# Editing a minibinder against an SsgA family regulator

The target was an SsgA family sporulation/cell division regulator from Streptomycetaceae.

Target sequence: MDLITARTTMQLRTGVDTVVPVTAECSYSTADPFAVRCQFPGERDSVDWVFGRDLLARGLTAGCGDGDVHIAPADRQNVYIAVAGPNGVALLVASVSDLVDFLTRSYALVPKGTEGAHIDWDACIDRLLASPS

Starting minibinder: MSKDELIDIMINLIEILESKVKAYREGGGDEAIRKQIRKYLKILMELYRELMRSSPLPDNETSRRIRSFLRKFL

Predicted starting complex, target first:
Amino acid sequence: MDLITARTTMQLRTGVDTVVPVTAECSYSTADPFAVRCQFPGERDSVDWVFGRDLLARGLTAGCGDGDVHIAPADRQNVYIAVAGPNGVALLVASVSDLVDFLTRSYALVPKGTEGAHIDWDACIDRLLASPS
Amino acid sequence: MSKDELIDIMINLIEILESKVKAYREGGGDEAIRKQIRKYLKILMELYRELMRSSPLPDNETSRRIRSFLRKFL
Repeated sequence: MDLITARTTMQLRTGVDTVVPVTAECSYSTADPFAVRCQFPGERDSVDWVFGRDLLARGLTAGCGDGDVHIAPADRQNVYIAVAGPNGVALLVASVSDLVDFLTRSYALVPKGTEGAHIDWDACIDRLLASPS
Repeated sequence: MSKDELIDIMINLIEILESKVKAYREGGGDEAIRKQIRKYLKILMELYRELMRSSPLPDNETSRRIRSFLRKFL
């Protein structure tokens, strides 16, 4: 199992004209090869968001998303990420170049269209059978 | 297929898988049950793949249940 991580600062909208910087840790693992995880450590409970890798990649150049999550370009350097949570909608502004660098590393590790070859079904079943109920 | 329909089917598959895991443990490692687990696990992952192409999992109770189950084997 290989893991790629990256830290990027995002701007979280907290009020009408108020934004605060938050550090997001994004990760990609060959064990879950279709998805990217972004964790927001902070003063509140940690929040993990799981995005389709290809969905995030599409969102950097064209608006995409449905329901609880939308990803769309804000300008040449920034992308909006709007996420509906239990306490309402969170709006984040993220660096296009940071996310492109991260995605490029993930696609170098697991090329698009090859994700399924990384699934070892017998190992998955053994882990599932070993996990607590 | 809509996102809500995908999620509903995934929850149903998770319930089936939980029942099969329980039966496997109670049955002392029945290979027929293991084969059923493999079949349903493959279907679940195909639906997860489809969901991840169109929409990330939101931070709600149903999505947390799906993520929690996936974490057991991914």

All structures and changes in binding were predicted by a computational model, not measured.

## 1. V21I

Val21, in the binder's first helix, lay against the target's Leu128 and Leu129. With isoleucine there, the variant ranked level with its parent, the starting design. Ile21 met the same leucines, so its extra carbon apparently added little.

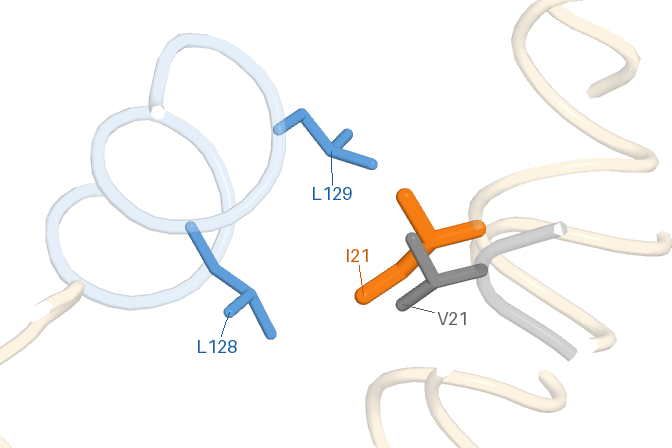
V21I beside target Leu128 and Leu129, with the old side chain gray, the new one orange and target residues blue. Here and below, any dashes link polar atoms that lie close in one sampled model; the discussion ignores those that don't recur across predictions.

## 2. R49S

In the binder's second helix, Arg49 rested on the target's Phe34. Shortening it to serine left predicted binding essentially unchanged. Ser49 still reached the ring, suggesting that neither length nor charge was needed.

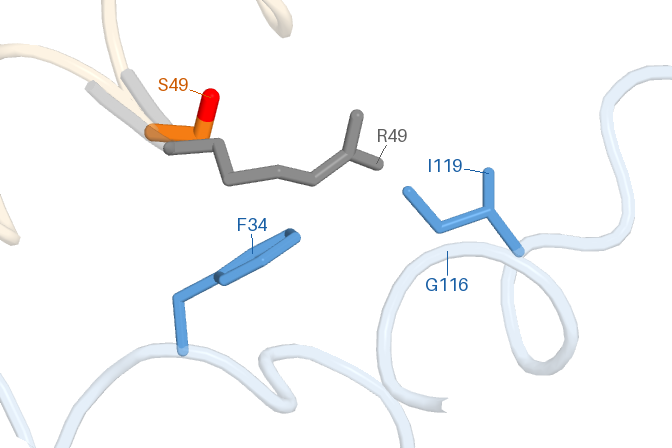
R49S with target Phe34, Gly116 and Ile119.

## 3. Y48H + D59N

The binder's Tyr48, in helix 2, hydrogen-bonded to target Asp32, while its loop residue Asp59 touched target Pro86. The predicted effect of the pair was neutral. His48 preserved the hydrogen bond, and Asn59 made a backbone hydrogen bond with target Asp68.

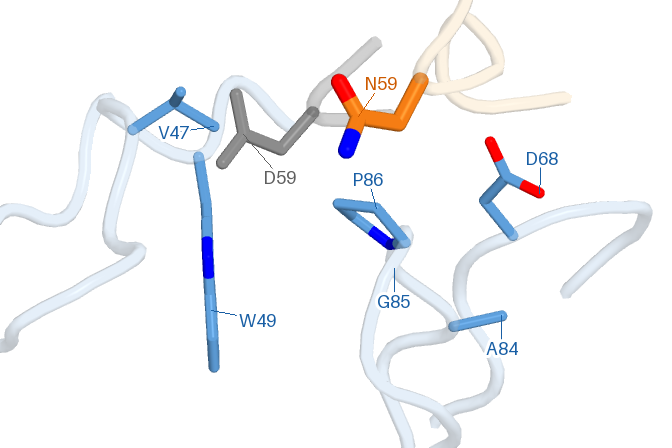
D59N among target Val47, Trp49, Asp68 and Pro86.

## 4. N60K

Asn60, in the binder's loop, had no stable partner on the target. The lysine variant ranked about the same. Lys60 only grazed target Asp68, forming no salt bridge, and binder Pro56 lost contact with target Phe51.

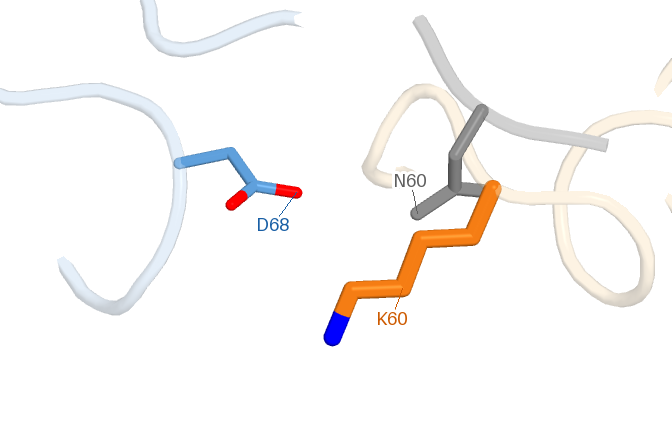
N60K near target Asp68.

## 5. V21G

This edit removed the binder side chain that met target Leu128 and Leu129. The variant underperformed in silico and could not be placed reliably on the target. Glycine offers no hydrophobic side chain and destabilizes helices, and either could explain why it differed from valine and isoleucine.

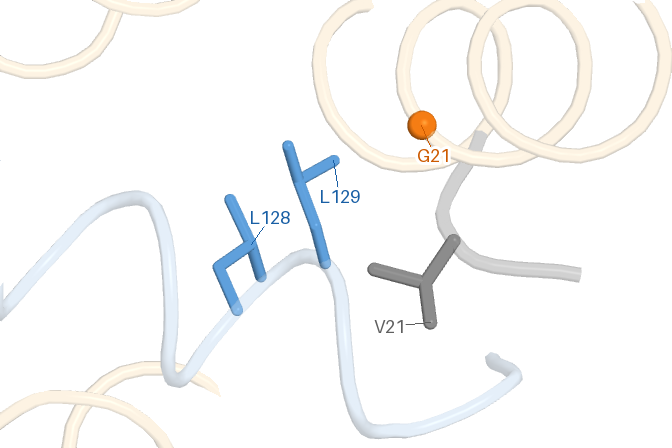
V21G beside target Leu128 and Leu129.

## 6. R25V + D59A

From binder helix 1, Arg25 hydrogen-bonded to target Ser133 and the backbone of Leu129 and Ser131; binder Asp59 lay on target Pro86. By the model, the variant was about as likely to bind as the parent. Val25 made no lasting contact and Ala59 only brushed target Trp49, so the arginine's bonds seemed dispensable.

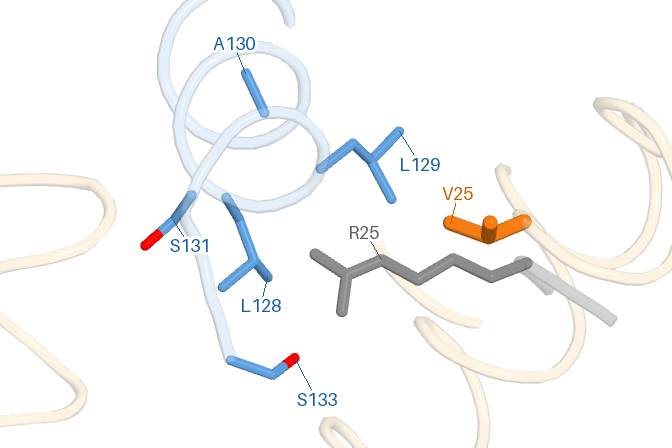
R25V near target Leu129, Ser131 and Ser133.

## 7. R38S + S54N

In binder helix 2, Arg38 formed a salt bridge with target Asp122 and leaned on Ile125, while Ser54 skimmed target Leu55, Gly65 and Asp66. The ranking hardly moved.

Ser38 gave up the bridge, and Asn54 lightly touched target Leu55 and Arg58. Binder Ser55 gained a hydrogen bond to target Asp66 and binder Arg67 reached target Val50, but binder Ile37 and Asp59 lost their contacts. Gains and losses may have cancelled.

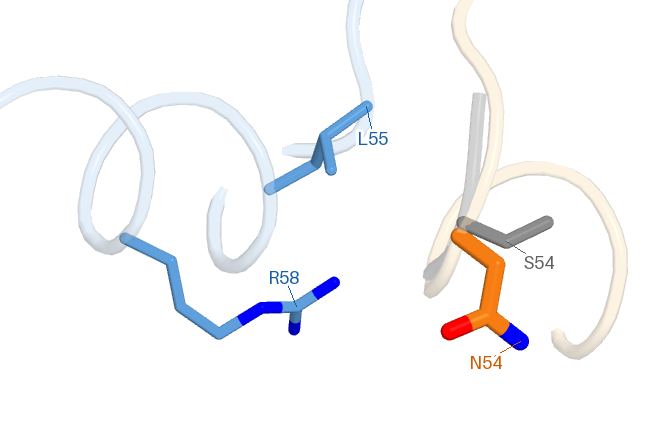
S54N with target Leu55 and Arg58.

## 8. Y24W + Y48Q

The binder's Tyr24, in helix 1, covered target Leu129, and its Tyr48 bonded to target Asp32. This variant matched the parent in silico. Trp24 still covered the leucine, whereas Gln48 found no steady partner. Either the tyrosine's hydrogen bond mattered little, or a new salt bridge from binder Arg71 to target Asp48 compensated.

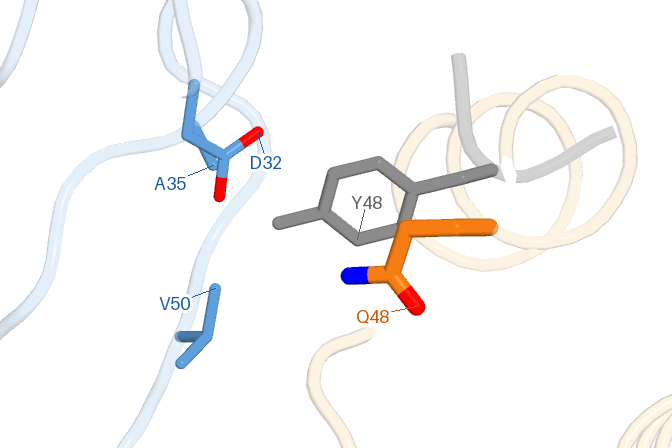
Y48Q near target Asp32, Ala35 and Val50.

## 9. S54N + P58G

Both binder residues made only glancing contacts: Ser54 with target Leu55, Gly65 and Asp66, and the loop's Pro58 with target Trp49, Asp68 and Ala84. The variant was predicted to bind better and became the parent.

Asn54 now hydrogen-bonded to target Arg58, and Gly58 brushed target Asp48 and Trp49. Binder Asp59 moved from target Pro86 to Val47, and the Ser55 and Arg67 contacts of variant 7 reappeared. Glycine's flexibility may have let the loop settle and the asparagine engage, although neither edit was tested alone.

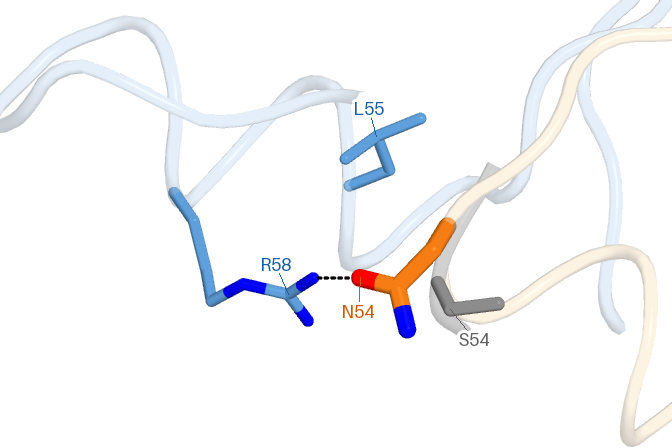
S54N beside target Leu55 and Arg58.

## 10. K3R

Near the start of binder helix 1, Lys3 formed a salt bridge with target Asp68. Arginine made no appreciable difference to predicted binding. It retained the bridge and touched target Asp66, which also gained a backbone hydrogen bond with binder Asn54. Either cation appeared adequate.

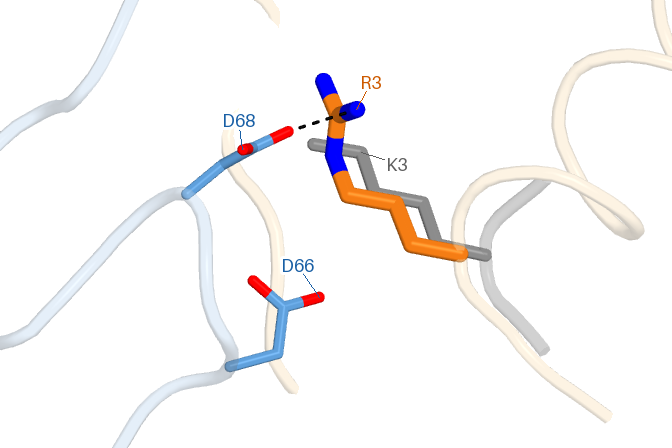
K3R with target Asp66 and Asp68.

## 11. I37R

Ile37, in binder helix 2, sat against target Ile125. The arginine variant ranked far worse, and its placement became uncertain. A charged group was probably costly to bury against this hydrophobic face of the target's helix.

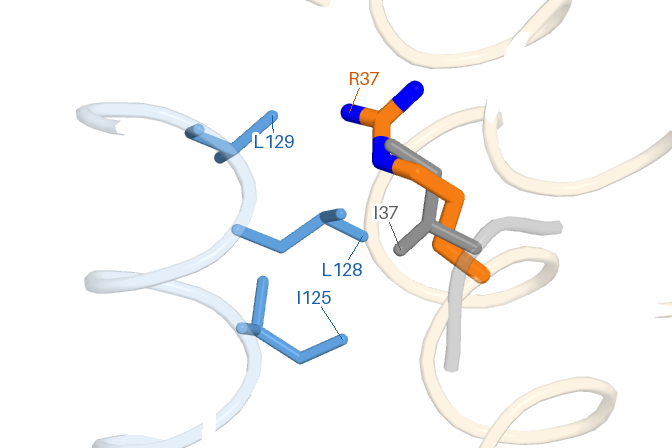
I37R facing target Ile125, Leu128 and Leu129.

## 12. I37E + L41A

Binder Ile37 and Leu41, a helical turn apart, contacted target Ile125 and Trp121, respectively. The predicted effect was strongly negative, with no dependable bound arrangement. Glutamate plausibly shared arginine's difficulty at position 37, while alanine may have left a cavity; their separate costs were unknown.

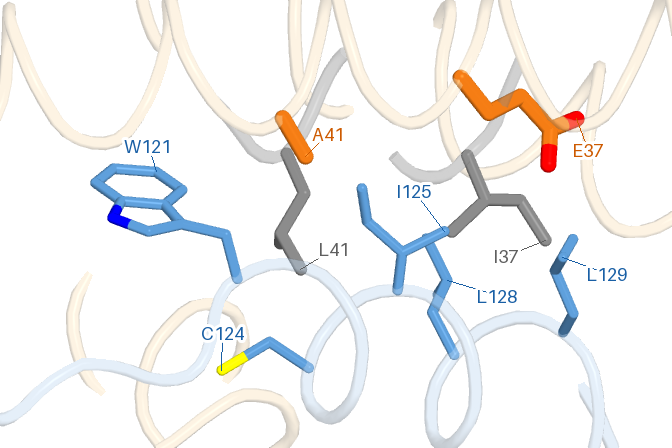
I37E + L41A facing target Trp121, Cys124, Ile125 and Leu128.

## 13. R34K + L57V

Arg34, in binder helix 2, formed salt bridges with target Asp122 and Asp126 and touched Ile125. The binder's loop residue Leu57 met target Val50 through packing and a backbone hydrogen bond. The model judged this variant less likely to bind.

Lys34 touched target Ile125 and Leu129 but bridged only to Asp126. Val57 kept the backbone bond without the packing, and several other contacts lapsed. Lysine's smaller charged group may have been unable to span both aspartates, though the valine could also have contributed.

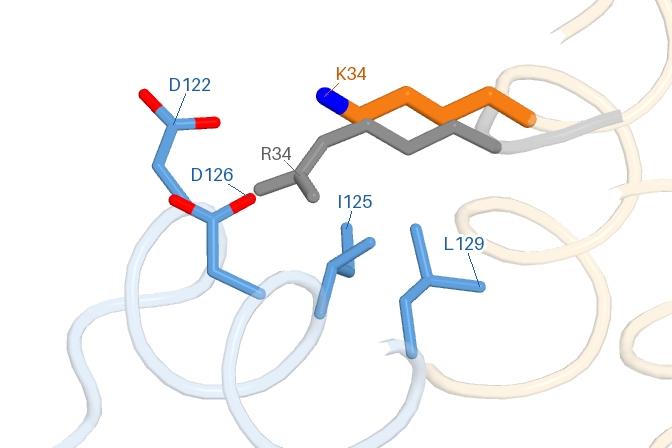
R34K with target Asp122, Ile125, Asp126 and Leu129.

## 14. Y24I + L74W

Binder Tyr24 lay on target Leu129, and the binder's last residue, Leu74, lay on target Asp32. The variant underperformed severely in silico and yielded no trustworthy complex. Position 24 may prefer an aromatic ring, since tryptophan had been tolerated there, or Trp74 may have crowded the target's loop.

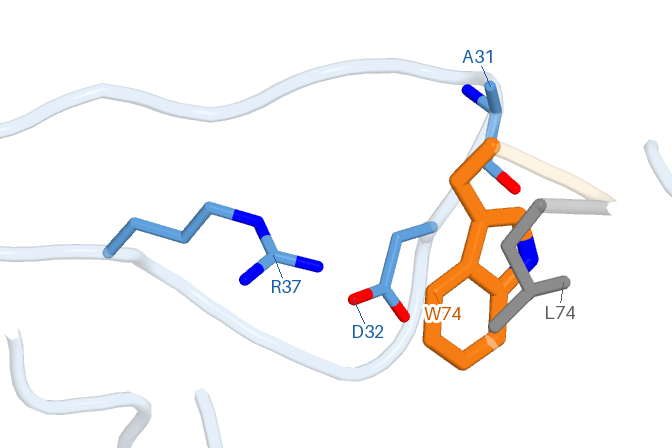
L74W near target Ala31, Asp32 and Arg37.

## 15. Y48R

Binder Tyr48 both touched and hydrogen-bonded to target Asp32. With arginine in its place, the variant was predicted to bind far better and was carried forward.

Arg48 formed a salt bridge with Asp32. The gain came despite binder Leu57 losing its backbone bond to target Val50, and binder Asp59 and Arg67 losing their packing. Charge pairing was the likely cause, as the variants carrying histidine or glutamine here had made no such bridge and brought no gain.

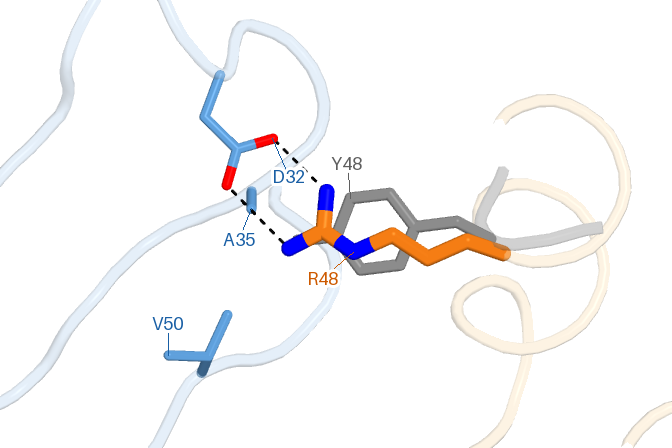
Y48R with target Asp32, Ala35 and Val50.

## 16. L41M

Binder Leu41 rested on target Trp121. The methionine variant ranked alongside the parent. Met41 additionally reached target Cys124, Ile125 and Leu128, but leucine apparently filled the space well enough already.

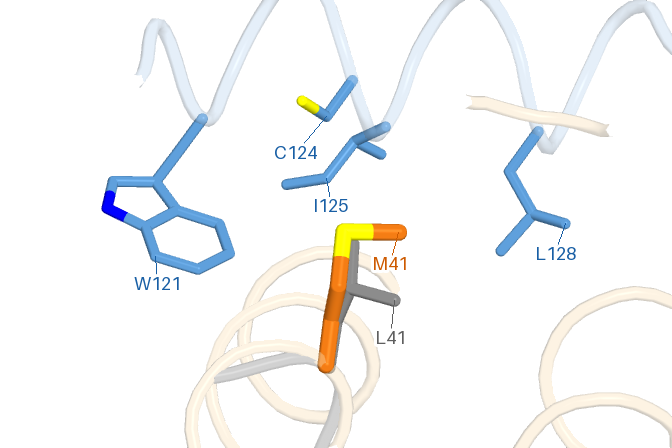
L41M against target Trp121, Cys124, Ile125 and Leu128.

## 17. L41F + F73T

Besides Leu41 on target Trp121, this variant replaced Phe73 in binder helix 3, which contacted target Cys124 and Leu128 and made a backbone hydrogen bond with Arg127. Its predicted effect was negative.

Phe41 touched target Trp121 and Cys124, Thr73 kept its predecessor's partners, and both gains and losses occurred elsewhere. The contacts gave no clear explanation, though threonine offers less hydrophobic surface and a rigid ring at 41 might fit poorly.

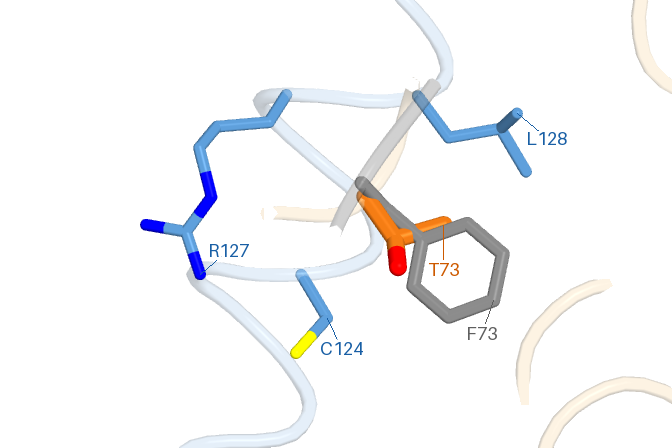
F73T beside target Cys124, Arg127 and Leu128.

## 18. P56A + D59P

In the binder's loop, Pro56 contacted target Val69, and Asp59 scarcely reached target Pro86. The variant outperformed the parent in silico and replaced it.

Ala56 nestled against target Trp49, Phe51 and Val69, and Pro59 against Val47 and Trp49. Target Val50 regained its backbone bond with binder Leu57 and its contact with binder Met52. Relocating the proline may have shaped the loop to this hydrophobic strand, but the credit belonged to the pair.

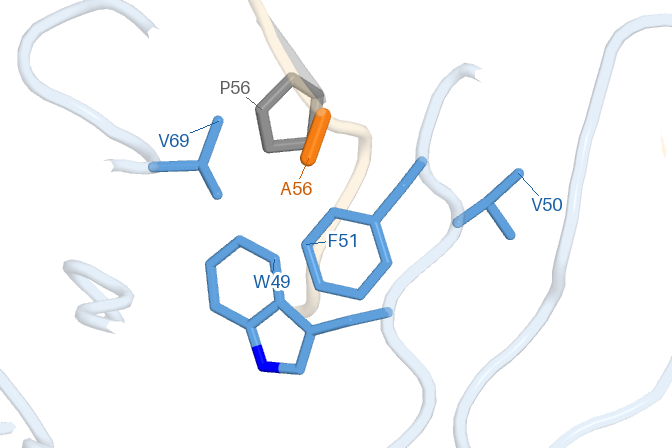
P56A among target Trp49, Val50, Phe51 and Val69.

## 19. R34F + L57V

Binder Arg34 engaged target Asp122, Asp126 and Ile125, while binder Leu57 bonded to the backbone of target Val50. This variant ranked worse.

Phe34 of the binder lay on target Ile125 and Leu129 but formed no salt bridges. Val57 kept its backbone bond, while binder Met52 slipped off target Val50 and Phe51. As in variant 13, lost charge pairing was a plausible cause, but both variants contained L57V, so its role remained unresolved.

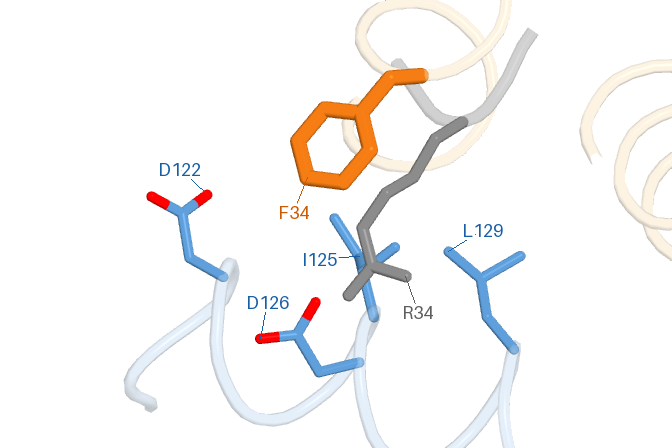
R34F with target Asp122, Ile125, Asp126 and Leu129.

## The final design and the target's preferences

The best design was variant 18, carrying Y48R + S54N + P56A + P58G + D59P. It ranked far better than the start, with a confidently predicted interface.

Final sequence: MSKDELIDIMINLIEILESKVKAYREGGGDEAIRKQIRKYLKILMELRRELMRNSALGPNETSRRIRSFLRKFL

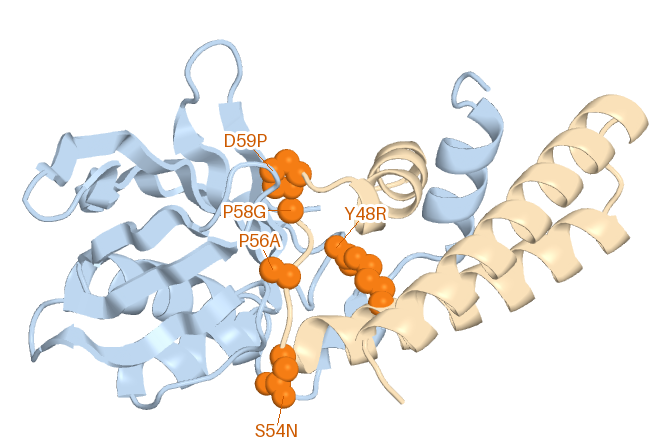
The final complex, with the target pale blue, the binder pale orange and side chains that differ from the start as orange spheres.

The predictions favored hydrophobic cover for the target helix bearing Trp121, Ile125, Leu128 and Leu129. On the binder, that meant valine or isoleucine at 21, isoleucine at 37, leucine or methionine at 41, and possibly aromatic rings at 24 and 73.

They also favored arginine opposite particular target aspartates: most clearly at binder position 48, facing Asp32, and more tentatively at 34, facing Asp122 and Asp126. Along the target's strand from Val47 to Phe51, they preferred a binder loop with Ala56, Gly58 and Pro59, preceded by Asn54 bonding to target Arg58.

Binder positions 3, 25, 38, 49 and 60 tolerated the substitutions tried, and extra contacts alone did not ensure a gain. The changes to avoid, by the model, were glycine at 21, charge at 37 and, less certainly, replacing Arg34 or Leu57 or shrinking Leu41 or Phe73.